Biochemist: The target is the amidase AmpD from Armatimonadota, or possibly one domain of it. Its sequence is MRTAVPLVACMAVMAHAQDTPPPAYEYVPGSFVLFESPNFGDRPEGTVIDTIVLHHTASSGLDGVIKWFQMPESQVSAHFTVGKDGTIVQHVSTYKRAWHAGKSIDQYGRENLNDFSVGIELVNKGDGSEPWTKEQVEATQHLVAAMMRRFPIRQIVSHEKIAVPAGRKNDPLGFPWESMRRFGVSLWY

The starting design is a 94-residue minibinder: MKTIAELFDEYGLEQLAPGGYVYSYREGDTYVDFFVIENDDGSFVVEVVYKDDPDEPNSEGEGNQVEVTEVETEDEVVEVLEEVLEEVEEVEVE

Structure prediction before any mutation:
């Protein structure tokens, strides 16, 4: 295994990971697609990235979400979007502040979750008419695992639960939260 | 019955990218952006973004209320825009 050609890239990444942190765009191998958004800022100095926020897109198409996040005028973004077929798109470096949570507060009373969270958008109409596909849920689990290797994640939360005022958001509606229990961190949804 | 080109003429839609358009409504303390996104399959997404304050940087603006409607045709895009504008104008009178 140490001599495989894809593992030359893995060997470079592993050597890079030994001396310097891996690139912020890293996620589970084989599913990485980059469509950069201009809609991001800097996280506050000294921020510890410790939270994952799950969203639904309220739409059925991955391509539309990509276009939405690429329009500077939208002034919104997430770090990742996971399509119905399990495709994972990254839009924003995880070391940067994506604009996904809005006015928010977590279960510990901390506000402005964009400052310290990774935002993951899950393609779904969000009205109960579309299933959460096996491919999508499994891809989300792989992405969460990748985030936990990089950051000291202590909670995975729904956009609905953190949104202020209560009731402002309902996402991700019907998401199978039991799929996140394997990670052993607080689930707040 | 209106096309995106006719919407462009009537509302002054600004094309931001191929298949991406915006119309900004601003009157009094009411600020609404209408984004129209054409999907690859020819369907549309209309993102209606209600802004609290146009003078604050919108880098925190993911706190805006956002209504997302997915429709199949340009006529349906027009219907969404007109329905929202009618409601917004009623609220302003209130």

How does it sit?

Structural biologist: Every structure and binding effect here is computed, not measured. The binder's sheet lies against a target helix, with binder Phe35, Ile37, Glu47 and Val49 around target Trp68. Binder Asp40 forms a salt bridge with target Lys67, a binder loop reaches target Arg97 and Trp99, and binder Glu70 hydrogen-bonds to target Ser60.

Biochemist: What does V49A do?

Structural biologist: It is predicted to impair binding severely. Val49, on strand 4, rests against target Trp68, and the variant cannot be placed reliably. Alanine may be too short to support the indole ring.

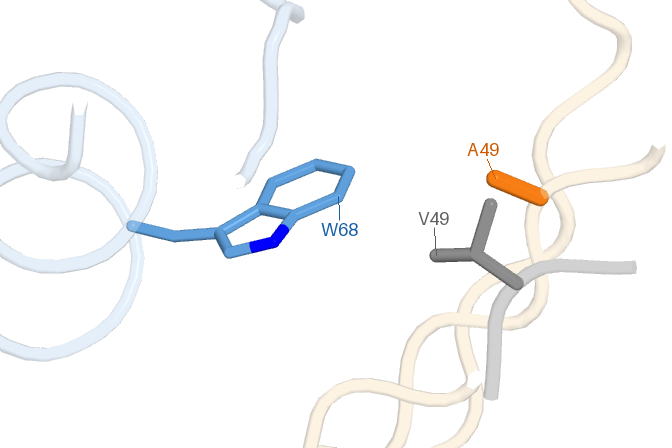
V49A beside target Trp68, with the old side chain gray, the new one orange and target residues blue. Here and below, any dashes link polar atoms that lie close in one sampled model; the discussion ignores those that don't recur across predictions.

Biochemist: And L16M+I37V?

Structural biologist: Computed binding goes down. Leu16, on strand 1, meets target Met71 and Glu73, while Ile37, on strand 3, covers Gly64, Lys67 and Trp68. The new pose is uncertain. A shorter valine or more flexible methionine could loosen the fit.

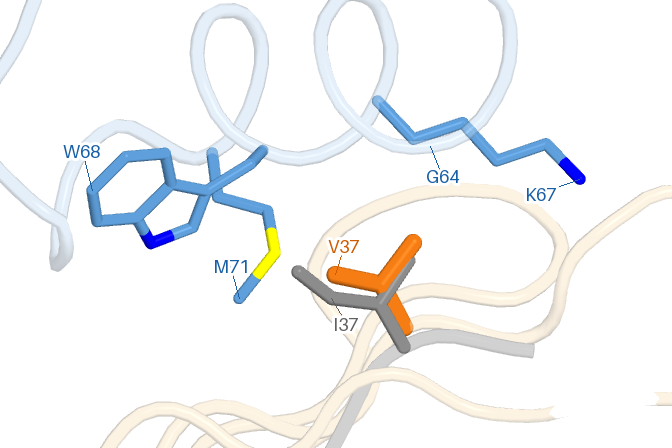
I37V with target Gly64, Lys67, Trp68 and Met71.

Biochemist: What about E62Q+G63K+N64S?

Structural biologist: That is inferior by the score, with no trustworthy pose. In the binder's loop, Glu62 pairs with target Arg97 and hydrogen-bonds to Asn114, while Gly63 and Asn64 graze Arg168. A new lysine might be unwelcome near target Lys103 and Arg168, but the mutations cannot be separated.

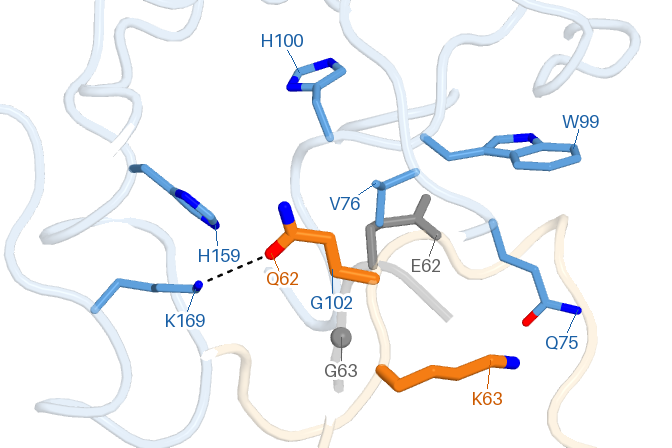
E62Q and G63K amid target residues including Trp99, Gly102 and Lys169.

Biochemist: How does F35T+E47K fare?

Structural biologist: It is expected to hurt badly. Both original residues touch target Trp68, and Phe35, on strand 3, also spans Met71, Glu73 and Ser74. No dependable pose emerges, but threonine presumably covers much less of that patch.

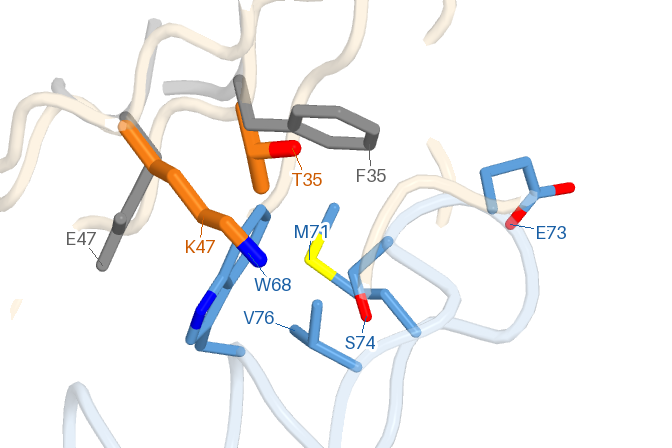
F35T and E47K overlaid on the earlier pose, near target Trp68, Met71, Glu73 and Ser74.

Biochemist: And N39A?

Structural biologist: Computed binding falls steeply, and the placement becomes unclear. Asn39, on strand 3, only brushes target Asp63, Gly64 and Lys67, so its contacts do not explain such a drop.

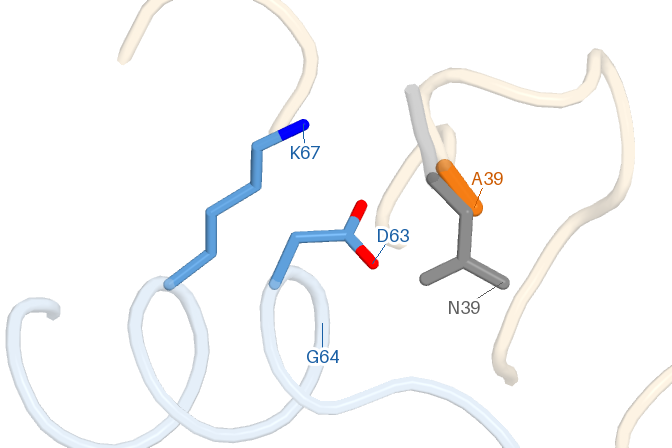
N39A overlaid on the earlier pose, beside target Asp63, Gly64 and Lys67.

Biochemist: What happens with F35M+D40E+E47D?

Structural biologist: They are predicted to diminish binding greatly. Every charge is conserved, but changing the acids' lengths could disturb Asp40's salt bridge to target Lys67 or Glu47's contact with Trp68, just as the ring at 35 disappears. Without a reliable pose, the cause stays open.

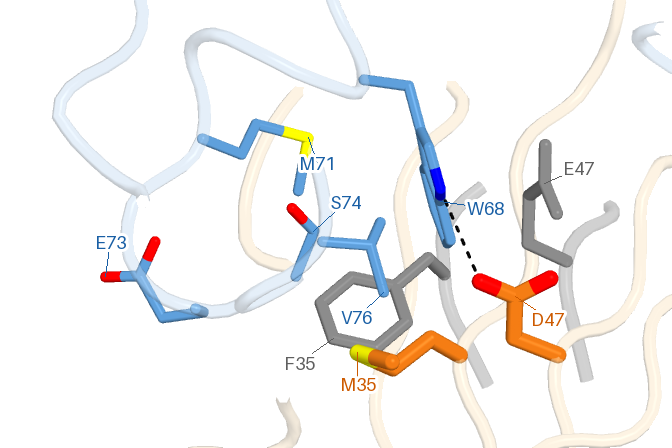
F35M and E47D with target Trp68, Met71, Glu73, Ser74 and Val76.

Biochemist: And L16A+N58F?

Structural biologist: That pair is expected to hurt, and its pose is unresolved. Alanine may fall short of target Met71 and Glu73, which Leu16 reaches. Phenylalanine also replaces a polar loop residue that skims target Gln75.

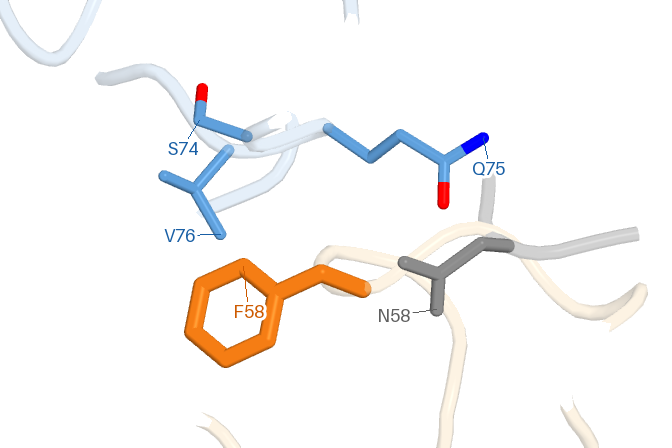
N58F overlaid on the earlier pose, near target Ser74, Gln75 and Val76.

Biochemist: What does E62A do?

Structural biologist: It is predicted to improve binding, and becomes the running best. The salt bridge to target Arg97 and hydrogen bond to Asn114 go. Instead, Ala62 nestles against target Lys103, and binder Asn58 gains a hydrogen bond to the backbone of target Ser74. The small side chain apparently lets the loop settle better.

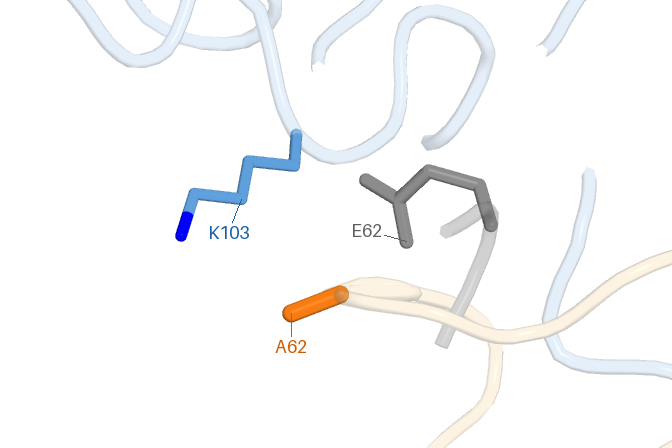
E62A beside target Lys103, with the old binder overlaid on the new pose.

Biochemist: From there, what about F35Y+E70F?

Structural biologist: It is far inferior by the score, with no credible placement. Tyrosine adds a hydroxyl to the ring facing target Trp68 and Met71. On strand 5, phenylalanine cannot make Glu70's hydrogen bonds to target Ser60. Either could matter.

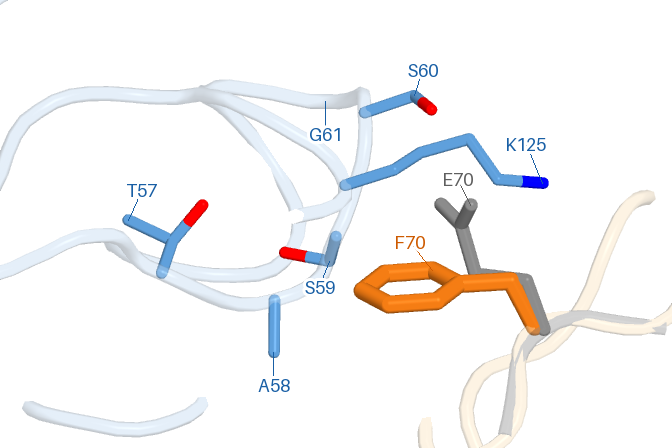
E70F overlaid on the earlier pose, near target Ala58, Ser59, Ser60 and Gly61.

Biochemist: And F35Y alone?

Structural biologist: Computed binding again plunges, and the pose is again uncertain. The hydroxyl is enough by itself, perhaps because it crowds the patch or is buried without a partner. The cost of E70F remains unknown.

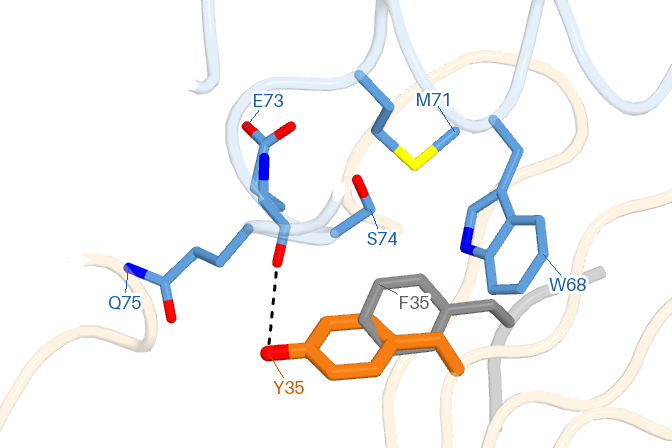
F35Y with target Trp68, Met71, Glu73, Ser74 and Gln75.

Biochemist: How about N39L+E47F+G63S?

Structural biologist: They are predicted to boost binding greatly, giving a new running best. Leu39 now lies against target Asp63 and Lys67, Phe47 covers Gly64 as well as Trp68, and Ser63 lightly touches Lys103 and Arg168. Binder Ile37 trades target Gly64 for Met71, and binder Asp40 loses both its hydrogen bond to target Asp63 and their like-charge proximity. Greasier cover for the helix plausibly helps, though no mutation is isolated.

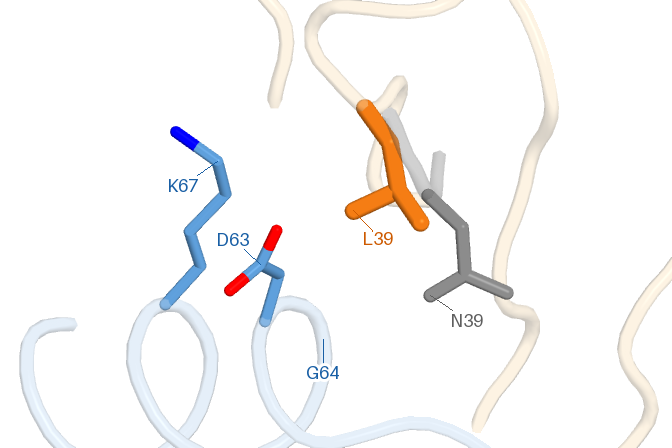
N39L with target Asp63, Gly64 and Lys67.

Biochemist: What do G20Y+V22I do?

Structural biologist: Computed binding goes up, and both are carried forward. Neither strand 2 position had a lasting contact before. Tyr20 now reaches target Lys67 and Met71, although binder Leu16 lets go of Met71. Ile22 stays clear of the target, so the ring is the likelier contributor.

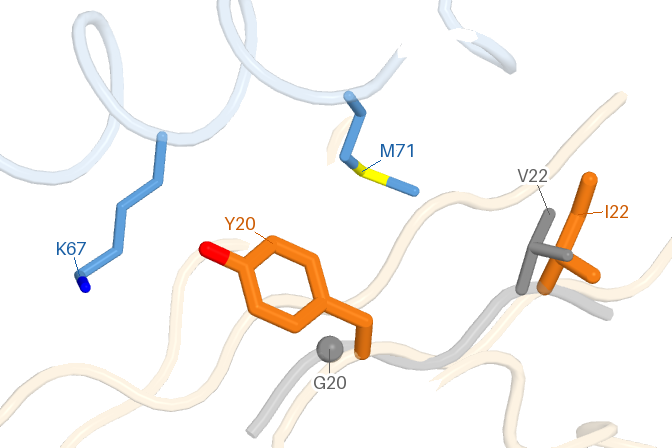
G20Y and V22I with target Lys67 and Met71.

Biochemist: And T69V?

Structural biologist: Predicted binding is essentially unchanged, so the running best stays. Neither residue at this strand 5 position engages the target, and binder Ile37 slips off target Met71 at no evident cost.

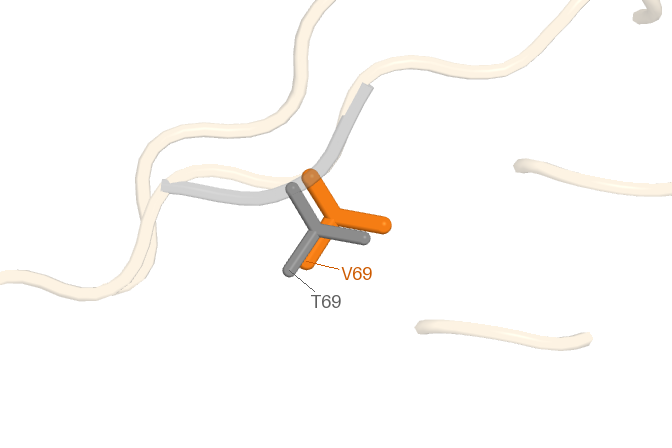
T69V, with no target residue close enough to draw.

Biochemist: What about Y20F+L39M+S59N?

Structural biologist: That variant is predicted to impair binding. Phe20 keeps target Met71 but loses Lys67. Met39 touches Asp63 and Gly64 besides Lys67, and Asn59 preserves serine's contacts with target Arg97 and Trp99. The missing tyrosine hydroxyl is a suspect, but an unproven one.

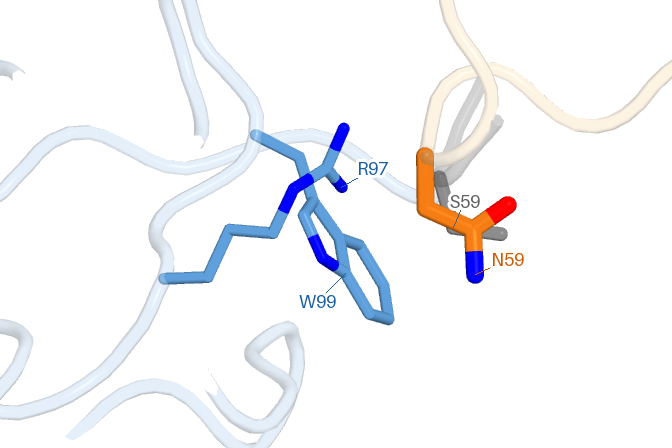
S59N with target Arg97 and Trp99.

Biochemist: And V66I?

Structural biologist: It is about level by the score, and is not kept. On strand 5, valine grazes target Lys169, whereas isoleucine reaches Trp68. That ring may already be adequately covered.

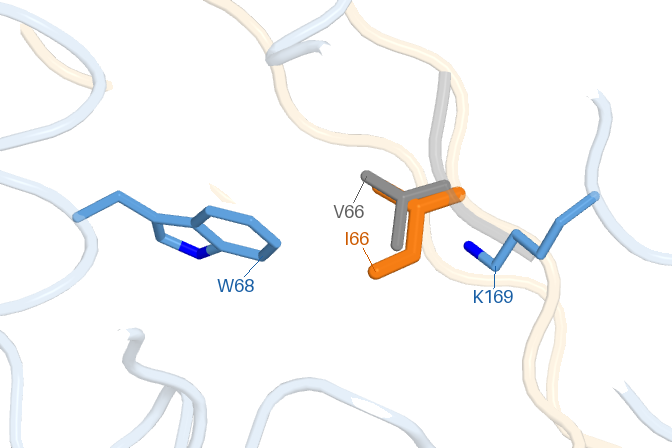
V66I with target Trp68 and Lys169.

Biochemist: How does F35M+V49I+N64T fare?

Structural biologist: Computed binding hardly moves, leaving the running best in place. Met35 keeps target Met71, Glu73 and Ser74 but loses Trp68, which Ile49 now meets more closely than valine did. Thr64 gives up a backbone hydrogen bond to target Arg168. Gains and losses may cancel, and position 35 evidently need not be aromatic in this setting.

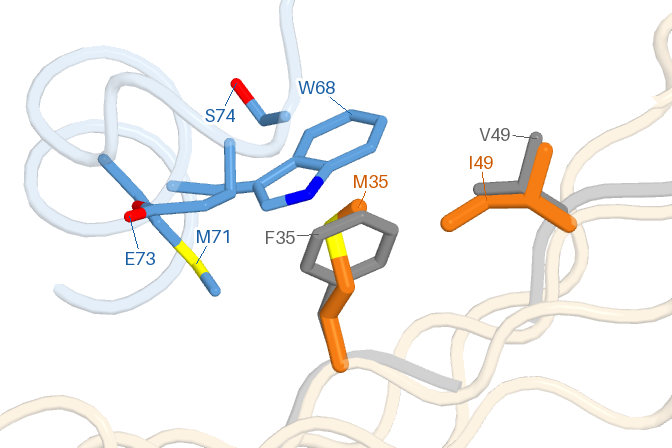
F35M and V49I with target Trp68, Met71, Glu73 and Ser74.

Biochemist: And N58S+S59L?

Structural biologist: They are expected to hurt. Ser58 loses asparagine's hydrogen bond to the backbone of target Gln75, and Leu59 leaves Arg97 and Trp99 for Val76. Binder Gly61 also loses its backbone bond to target Lys103. Binder Glu60 gains a salt bridge to Arg97, which seemingly cannot compensate.

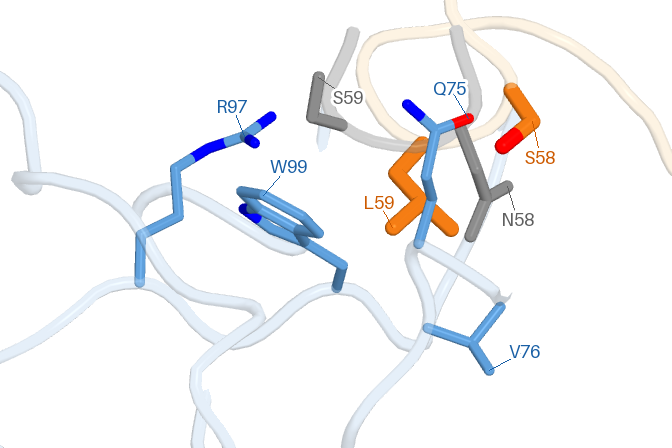
N58S and S59L with target Gln75, Val76, Arg97 and Trp99.

Biochemist: Which design comes out best overall?

Structural biologist: The one carrying G20Y+V22I+N39L+E47F+E62A+G63S. It is predicted to bind far better than the start, and its interface is modelled with confidence.

Its sequence is MKTIAELFDEYGLEQLAPGYYIYSYREGDTYVDFFVIELDDGSFVVFVVYKDDPDEPNSEGASNQVEVTEVETEDEVVEVLEEVLEEVEEVEVE

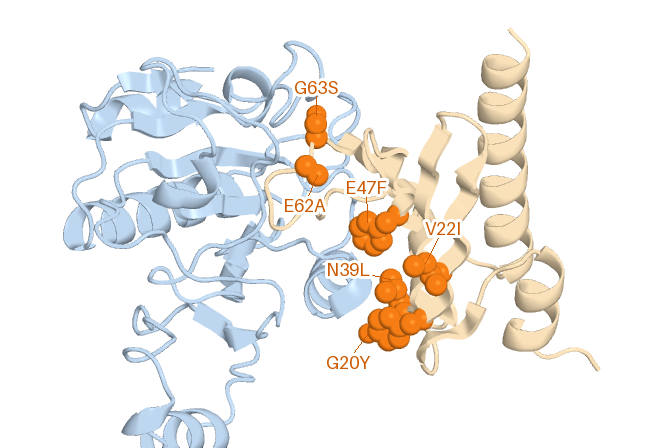
The final complex, with the target pale blue, the binder pale orange and side chains that differ from the start as orange spheres.

Biochemist: So what does this target want from a binder?

Structural biologist: The predictions favor largely hydrophobic cover over target Lys67, Trp68 and Met71, supplied by binder Tyr20, Phe35, Ile37, Leu39 and Phe47, with a branched side chain at 49. Around that, they favor polar anchors: binder Asp40 to target Lys67, Asn58 to Gln75, the Ser59 backbone to Arg97, and Glu70 to the Ser60 loop. Small residues at binder positions 61 to 63 suit the surface by target Lys103 and Arg168, where the final loop makes backbone hydrogen bonds.

They disfavor tyrosine at 35 and alanine at 39 or 49. Shortening Leu16 or Ile37 and putting bulky hydrophobic residues at 58 or 59 also look unfavorable, though those changes appear only in combinations. A salt bridge is not automatically worth keeping, since alanine is predicted to outperform glutamate at 62.